# Minibinder variants against a Rhea pennata lectin

The target is the 16 kDa beta-galactoside-binding lectin, isoform X1, from Rhea pennata.

Target sequence: MKQGLVVTQLDVQPGECIKVKGKILSEAKGFAVNVGKDSSTLMLHFNPRFDCKGDVNTIVCNSKEDGAWGEEDRKADFPFQHGDKVEMCISFNAAEATVKLAETEFQFPNRLGMEKIEYLAVEAAGQPWLTRERIGTAAAFEALKRIN

Starting binder sequence: MERTYRNEKTGIQVTLPGFEFTDDEDEEEKFLSITINRKNPDGSTRDLPVANLPLVEIDGKLHIRYKEIF

Structure prediction before any mutation:
């Protein structure tokens, strides 16, 4: 899974939420939202799989500690469809991380005892978040400064 | 090419390692938006925008439409 967006130097506290909004491409095989300390230390890897890694319409959650994945947790519900506009709110406390959607939510234990989120990554399985290069490099730098 | 963009007021940094850029148009609205719903000391909340990426699908892959970012 390749990272499409990485945010660092966050300081998200318990009870605050990270709102992630986007659209799921019609041919997406899966995507992931990772939150934690850095790429090697994750409170939550939230990975909806449409059809990848041998899973079909399955949400897989895990933690990562010092580069090592923990035990996978597979959720019973799958409220995602291709082409959906997704709005989710990720929060946490000492006991668990929560992913809230419009009509349902998912919990995952705070295995590492993290007290803040410093890192966010959004990833896509295979191709859906990765794109063929097209032109316009110089203007892109100025435009990205506005996203903050 | 990976670059890091820093918000001068918050210190929050954004890197876009999996995206390319384009000036092409797409008839369908596509986006990726990240916002922090931050708590104030008085218990109220506010939204802190982090990233709002207008996207264009080319050959089944997403690009950032830099024209919309400007």
């Amino acid at each position: 899974m390749k990272q499409g967006l990485v945010v660092t130097q966050l300081d998200v506290q318990p009870g605050e939420c990270i709102k992630v909004k986007g659209k799921i491409l019609s041919e997406a095989k899966g995507f992931a939202v990772n939150v934690g300390k850095d790429s090697s230390t994750l409170m939550l890897h939230f990975n909806p799989r449409f059809d990848c890694k041998g899973d079909v319409n399955t949400i897989v959650c895990n933690s990562k500690e010092d580069g090592a994945w923990g035990e996978e947790d597979r959720k019973a519900d799958f409220p995602f469809q291709h082409g959906d506009k997704v709005e989710m709110c990720i929060s946490f406390n000492a006991a668990e991380a929560t992913v809230k959607l419009a009509e349902t939510e998912f919990q995952f234990p705070n295995r590492l005892g993290m007290e803040k989120i410093e890192y966010l990554a959004v990833e896509a399985a295979g191709q859906p978040w990765l794109t063929r290069e097209r032109i316009g490099t110089a203007a892109a730098f100025e435009a990205l400064k506005r996203i903050n | 090419m990976e670059r890091t963009y820093r918000n001068e007021k918050t210190g929050i940094q954004v890197t876009l390692p999996g995206f390319e850029f384009t000036d092409d148009e797409d008839e369908e609205e596509k986006f990726l938006s990240i916002t922090i719903n931050r708590k104030n000391p008085d218990g109220s909340t506010r939204d802190l925008p982090v990233a709002n990426l207008p996207l264009v699908e080319i050959d089944g892959k997403l690009h950032i439409r830099y024209k919309e970012i400007f």

All structures and binding effects here are computed rather than measured, and the predictions may be mistaken.

## 1. Gly11Ser

The binder mutation Gly11Ser ranks far lower than the starting design, which remains the working design. Gly11, in the binder's second strand, only grazes target Gln9, and the variant cannot be placed reliably. So faint a contact explains little; the site may need a backbone conformation that glycine adopts most easily.

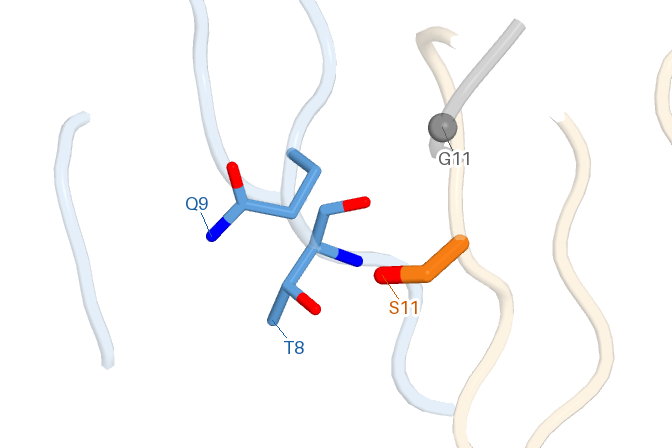
Gly11Ser laid onto the earlier pose near target Thr8 and Gln9, with the old residue gray, the new one orange and the target's residues blue. In every panel, a dashed line is a polar contact in that particular model; the discussion ignores those that don't recur across predictions.

## 2. Met1Trp/Asp24Arg/Ile34Val/Val50Phe

With Met1Trp/Asp24Arg/Ile34Val/Val50Phe, the modelled interface deteriorates, and the variant is dropped. Binder loop residues Met1 and Asp24 have no stable target contacts, whereas Ile34 in strand 3 lies against target Leu5, Val20 and Leu120, and Val50 in strand 4 meets target Val7. The variant's pose is uncertain. Shrinking one hydrophobic side chain while enlarging another could spoil the fit, but no mutation is isolated.

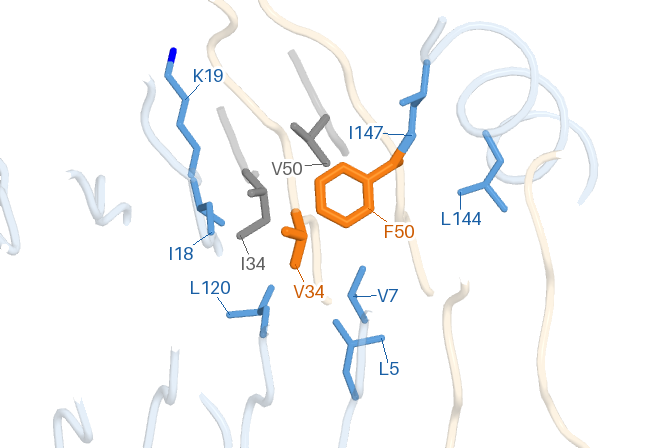
Ile34Val and Val50Phe with target Leu5, Val7, Ile18, Lys19, Leu120, Leu144 and Ile147.

## 3. Ala51Pro

Ala51Pro is inferior by the score and is not kept. Binder Ala51 makes no lasting target contact, yet the variant has no dependable pose. Proline may distort strand 4, which positions the neighboring binder Val50 against target Val7.

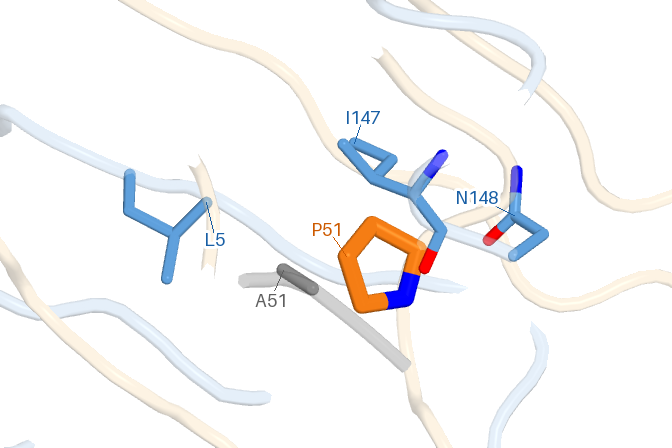
Ala51Pro laid onto the earlier pose, near target Leu5, Ile147 and Asn148.

## 4. Thr35Pro

Thr35Pro is predicted to diminish binding sharply and is discarded. Binder Thr35, in strand 3, forms a backbone hydrogen bond with target Lys19; with proline, no convincing pose emerges. Proline lacks an amide hydrogen and restricts the backbone, so it probably disrupts the strand pairing.

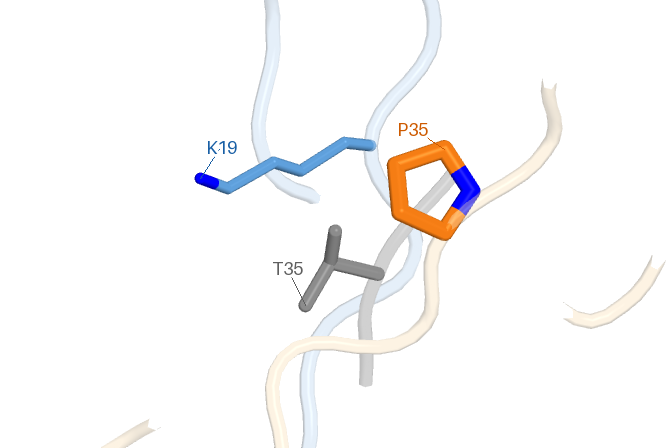
Thr35Pro beside target Lys19.

## 5. Val14Arg

Val14Arg ranks lower, leaving the working design unchanged. Binder Val14, in strand 2, rests on target Val7, while the arginine variant's placement is unresolved. A long, charged side chain is probably hard to accommodate at this nonpolar contact.

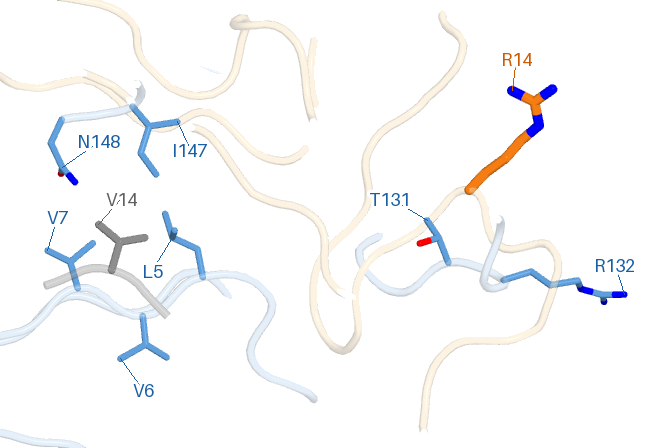
Val14Arg laid onto the earlier pose, near target Leu5, Val6, Val7, Thr131, Arg132, Ile147 and Asn148.

## 6. His63Arg

His63Arg is about equal by the score and is not adopted. In strand 5, binder His63 touches and hydrogen-bonds to target Thr131, whereas arginine finds no consistent partner. The histidine's interactions therefore seem dispensable.

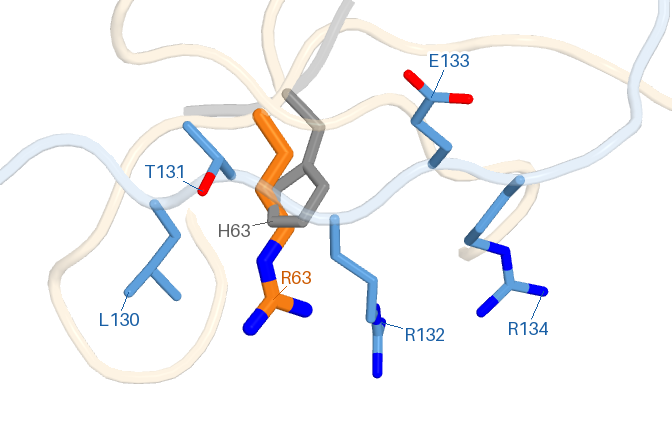
His63Arg beside target residues Leu130 to Arg134.

## 7. Tyr5Ile

Tyr5Ile leaves the ranking essentially unchanged, so tyrosine stays. Binder Tyr5, in strand 1, leans on target Leu144, but the smaller isoleucine has no stable target contact. The backbone hydrogen bond between binder Gly18 and target Gln3 also disappears. Neither interaction appears essential in this pose.

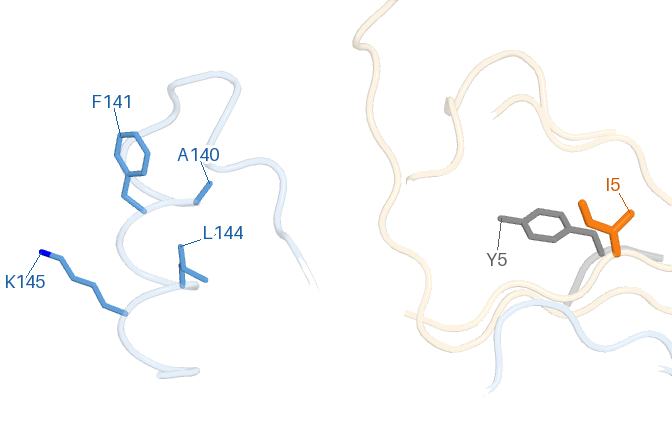
Tyr5Ile with target Ala140, Phe141, Leu144 and Lys145.

## 8. Thr35Ile

With Thr35Ile, the modelled interface improves, and this variant becomes the working design. Binder Ile35 keeps the backbone hydrogen bond to target Lys19 and adds packing against that residue. Like threonine, and unlike proline, isoleucine is beta-branched and suits a strand; its greater hydrocarbon surface plausibly complements the aliphatic stem of the lysine.

The pose also shifts. Binder Glu28 trades its salt bridge with target Lys23 for packing and a salt bridge with target Arg132, and binder Leu32 reaches target Trp129. Part of the gain may come from this rearrangement.

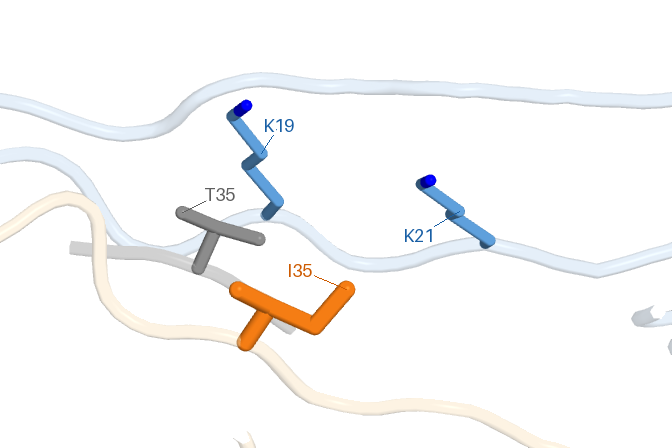
Thr35Ile with target Lys19 and Lys21.

## 9. Arg3Tyr

Arg3Tyr is predicted to diminish binding and is set aside. Binder Arg3, in strand 1, lies against target Arg146 despite their like charges. Tyrosine meets target Ala140 instead, in a shifted pose. Binder Tyr5, Leu16 and Glu20 gain contacts, but binder Glu2 loses its hydrogen bond to target Asn148, and binder Thr4 loses backbone pairing and packing with target Ile147. Loosening this strand may cost more than relieving the repulsion gains.

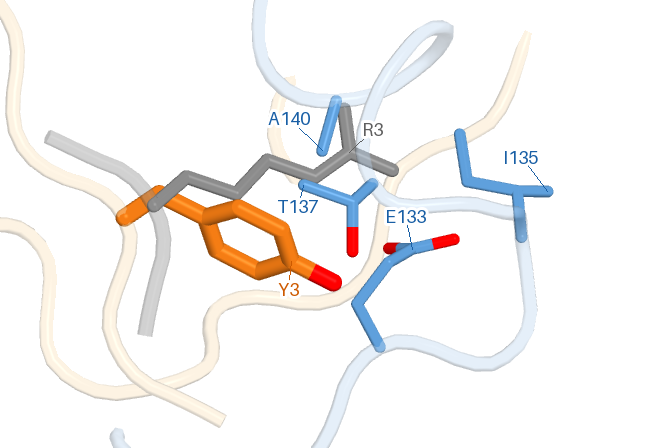
Arg3Tyr, with the old binder laid onto the new pose, near target Glu133, Ile135, Thr137 and Ala140.

## 10. Ile12Leu

Ile12Leu is markedly inferior by the score, so isoleucine is retained. Both side chains contact target Leu10 from binder strand 2. Elsewhere, binder Ile35 gains target Lys21, while binder Leu32 and Leu62 lose target Trp129 and Leu130, respectively. These changes do not readily explain so large a drop; beta-branching may matter for the strand's shape.

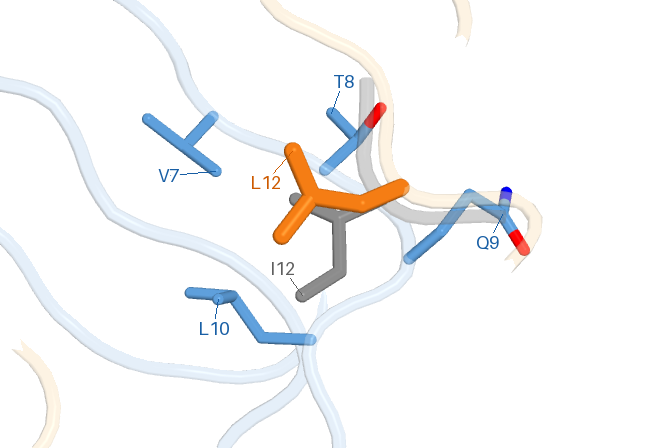
Ile12Leu beside target Val7, Thr8, Gln9 and Leu10.

## 11. Arg38Phe/Leu53Ser

Arg38Phe/Leu53Ser ranks far lower and is not carried forward. Binder Arg38, in strand 3, hydrogen-bonds to the backbone of target Asp11 and forms a salt bridge with target Glu16, while binder Leu53, in strand 4, covers target Leu5. The variant yields no reliable pose. Phenylalanine cannot supply those polar interactions and serine offers little nonpolar surface, so either mutation could be responsible.

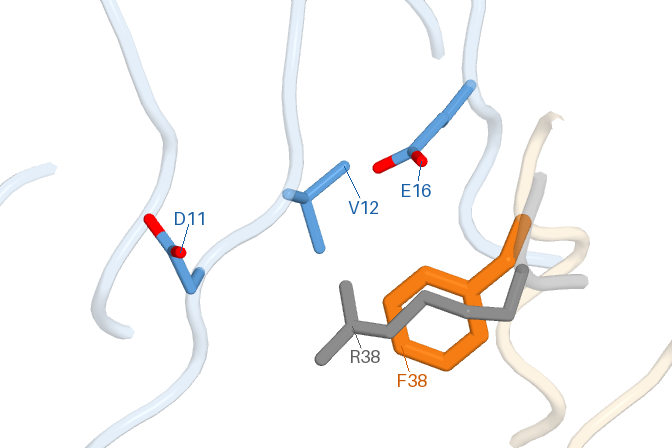
Arg38Phe with target Asp11, Val12 and Glu16.

## 12. Leu16Phe/Ile36Val

The modelled interface deteriorates with Leu16Phe/Ile36Val, and the working design stands. In strand 2, binder Leu16 only brushes target Gly4 and Leu5, whereas phenylalanine settles against that leucine. In strand 3, shortening binder Ile36 preserves contact with target Val12 but loses target Leu10. Binder Val14 and Phe31 pick up target Val7 and Thr131, respectively. With such mixed changes, the cause of the decline is unclear.

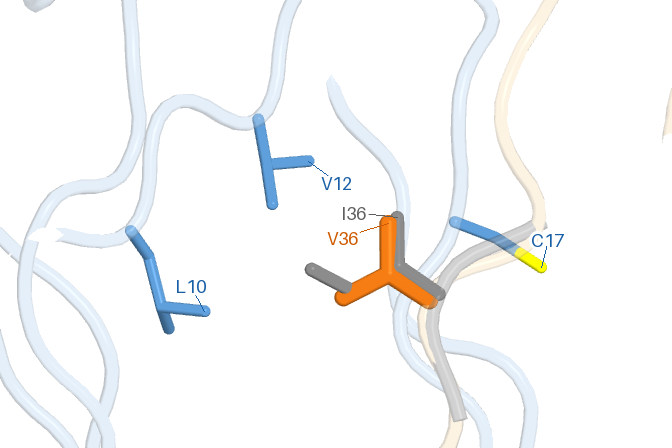
Ile36Val with target Leu10, Val12 and Cys17.

## 13. Phe31Trp/Ser33Asp/Asn37Thr/Asp47Thr

Phe31Trp/Ser33Asp/Asn37Thr/Asp47Thr is predicted to diminish binding greatly and is discarded. Along binder strand 3, Trp31 moves its backbone hydrogen bond from target Thr131 to Arg132 and lies against target Arg132 and Arg134 rather than Glu133. Binder Asp33 and Thr37 preserve backbone pairing with target Lys21 and Cys17.

Binder Asp33 gains a salt bridge to target Arg132, but binder Glu28 loses its own, suggesting an exchange with little net benefit. Target Lys19 loses both its salt bridge with binder Asp47, in strand 4, and its packing with binder Ile35. These losses may contribute, although the mutations cannot be judged separately.

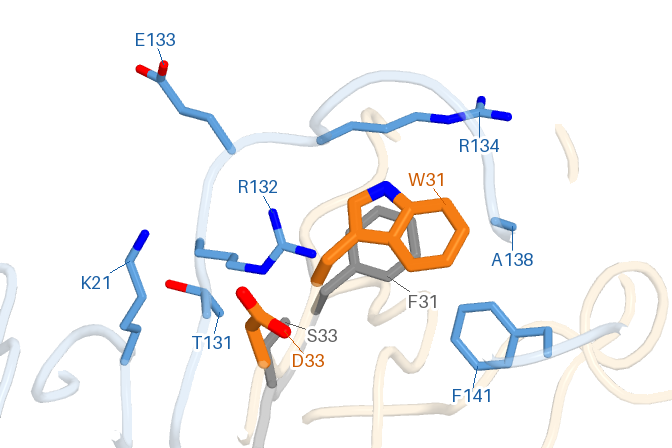
Phe31Trp and Ser33Asp with target Lys21, Thr131 to Arg134, Ala138 and Phe141.

## 14. Pro17Lys/Gly18Asp

Pro17Lys/Gly18Asp is superior by the score and joins Thr35Ile in the working design. Binder Lys17, in strand 2, retains the proline's contacts with target Gly4 and Val6 and adds a backbone hydrogen bond to that glycine. In the adjoining loop, binder Gly18 only skims target Lys2 and Gln3, whereas Asp18 rests on Gln3 and hydrogen-bonds to it through the backbone.

Binder Glu8 also gains backbone pairing with target Ala143, and binder Ile35 reaches target Lys21. Replacing proline frees an amide hydrogen and plausibly extends the strand pairing, though the credit belongs to both mutations together.

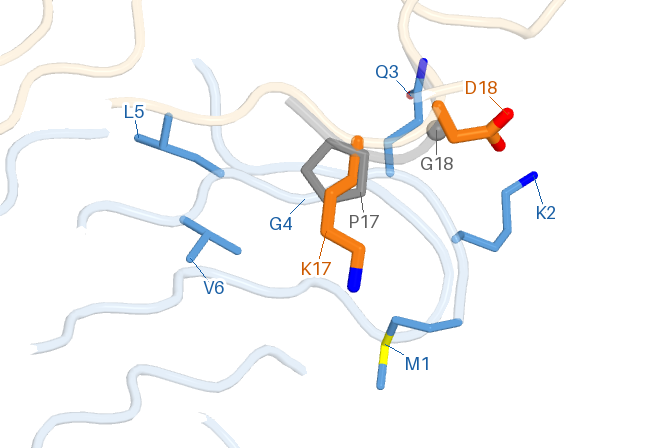
Pro17Lys and Gly18Asp along target residues Met1 to Val6.

## 15. Lys17His/Ile36Tyr/Pro49Ser/Val50Trp

Lys17His/Ile36Tyr/Pro49Ser/Val50Trp ranks far below the working design and is dropped. Binder Lys17 pairs with target Gly4, and binder Pro49, in strand 4, is in marginal contact with target Phe141. Binder Ile36 fits against target Leu10, Val12 and Ile18, and binder Val50 against target Val7. The variant has no trustworthy pose. Large aromatic rings may overcrowd these aliphatic sites, but the individual effects are unknown.

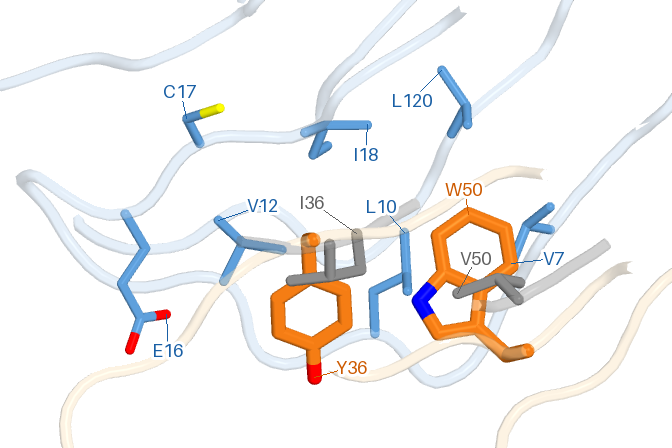
Ile36Tyr and Val50Trp with target Val7, Leu10, Val12, Glu16, Cys17, Ile18 and Leu120.

## 16. Phe19Leu

With Phe19Leu, the modelled interface holds roughly steady, and the working design is unchanged. Binder loop residue Phe19 touches target Gln3 and Gly4, while leucine reaches only Gln3. Binder Glu8 loses its pairing with target Ala143, and binder Leu32 parts from target Trp129. An aromatic ring appears unnecessary here.

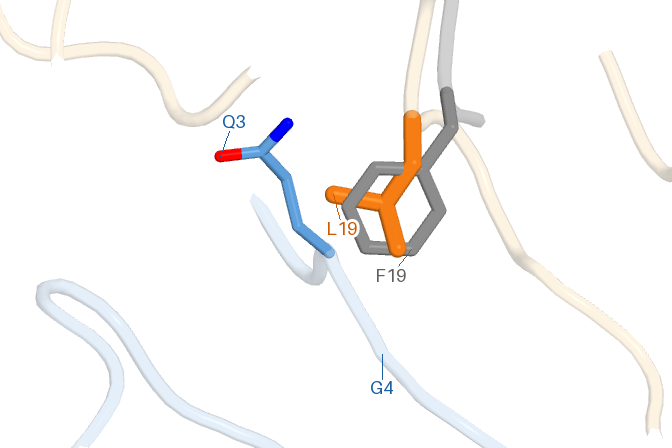
Phe19Leu beside target Gln3 and Gly4.

## 17. Lys30Ala

Lys30Ala ranks about level with the working design and is not adopted. Binder Lys30, in strand 3, lies on target Leu130; alanine meets target Thr131 in a shifted pose. Binder Phe31 gains target Lys21, Gly22 and Lys23, while binder Arg3 leaves the like-charged target Arg146 and binder Thr4 unpairs from target Ile147. The gains and losses may offset each other.

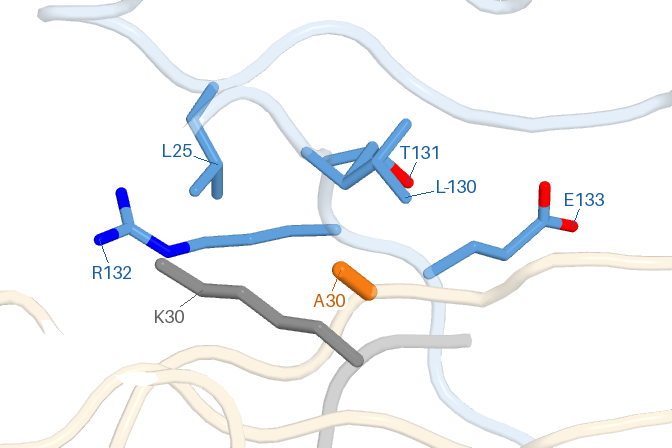
Lys30Ala with target Leu25 and Leu130 to Glu133.

## 18. Gln13Ile/Phe19Leu/Glu20Pro/Lys67Gln

Gln13Ile/Phe19Leu/Glu20Pro/Lys67Gln is predicted to boost binding and becomes the working design. In strand 2, binder Ile13 preserves the glutamine's backbone pairing with target Thr8 and contact with target Gln9. In the binder's loops, Leu19 retains target Gln3 but not Gly4, Pro20 just reaches Gln3 where glutamate had no stable contact, and position 67 still has no steady partner. Binder Ile36 loses target Leu10 and Ile18.

The contacts do not explain the gain. Phe19Leu alone is neutral, so the other mutations probably contribute, perhaps because isoleucine favors a strand and proline stiffens a loop.

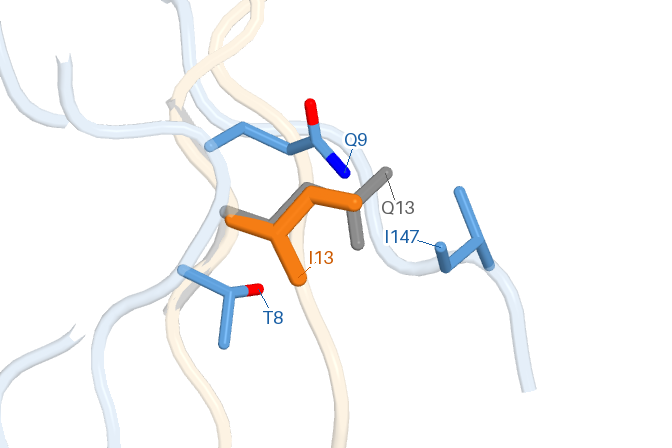
Gln13Ile with target Thr8, Gln9 and Ile147.

## 19. Leu32Tyr

The modelled interface deteriorates severely with Leu32Tyr, so leucine stays. Binder Leu32, in strand 3, sits against target Leu5 and Trp129, and tyrosine additionally reaches target Val20 and Val122. Binder Phe31 gains backbone pairing with target Arg132, and binder Leu62 gains target Trp129. The added contacts do not account for the decline; the bulky ring or its polar hydroxyl may fit poorly among these hydrophobic residues.

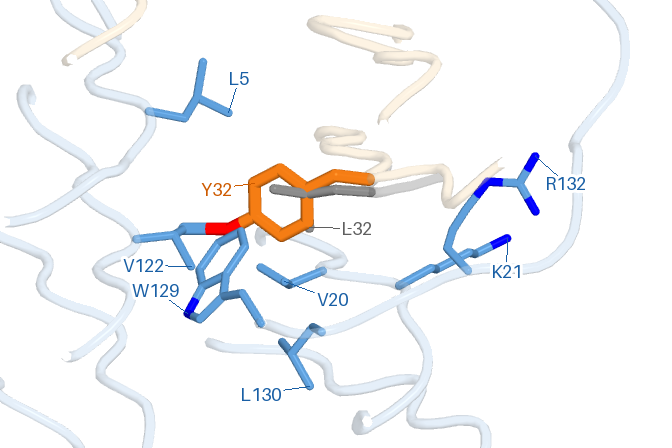
Leu32Tyr with target Leu5, Val20, Lys21, Val122, Trp129, Leu130 and Arg132.

## The final design and what the predictions favor

The best design is variant 18, carrying Gln13Ile/Pro17Lys/Gly18Asp/Phe19Leu/Glu20Pro/Thr35Ile/Lys67Gln. It ranks far higher than the start, and its interface is predicted with confidence.

Final binder sequence: MERTYRNEKTGIIVTLKDLPFTDDEDEEEKFLSIIINRKNPDGSTRDLPVANLPLVEIDGKLHIRYQEIF

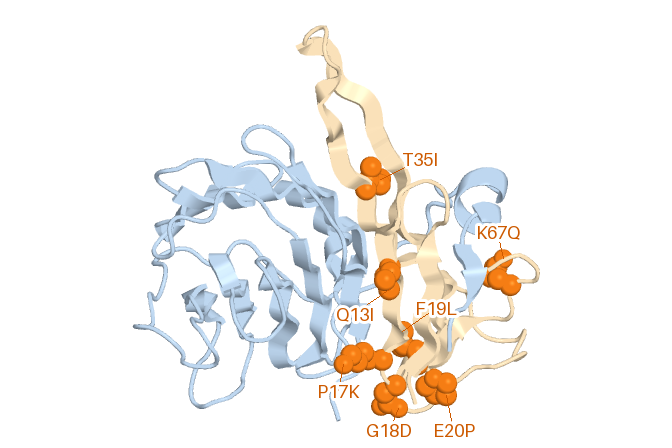
The final complex, with the target pale blue, the binder pale orange and side chains that differ from the start as orange spheres.

The predictions favor a binder that pairs its strands with the target's backbone. Binder residues 13, 15 and 17 follow target Thr8, Val6 and Gly4; binder residues 33, 35 and 37 follow target Lys21, Lys19 and Cys17; and the binder's first strand runs along target Lys145 and Ile147.

The target's hydrophobic surface, including Leu5, Val7, Leu10, Val12, Val20 and Trp129, appears to prefer moderately sized aliphatic partners: binder Ile12, Val14, Leu32, Ile34, Ile36, Val50 and Leu53. Isoleucine at binder position 35 suits target Lys19. Binder Glu28, Arg38 and Asp47 supply charges complementary to target Arg132, Glu16 and Lys19, although none is tested alone. Binder positions 5, 19, 30 and 63 seem more tolerant.

The predictions argue for keeping binder Arg3, Gly11 and Ile12, and for avoiding proline at strand positions 35 and 51, arginine at position 14 and tyrosine at position 32. They also caution against large aromatics at binder positions 36 and 50, though that evidence comes only from combined mutations.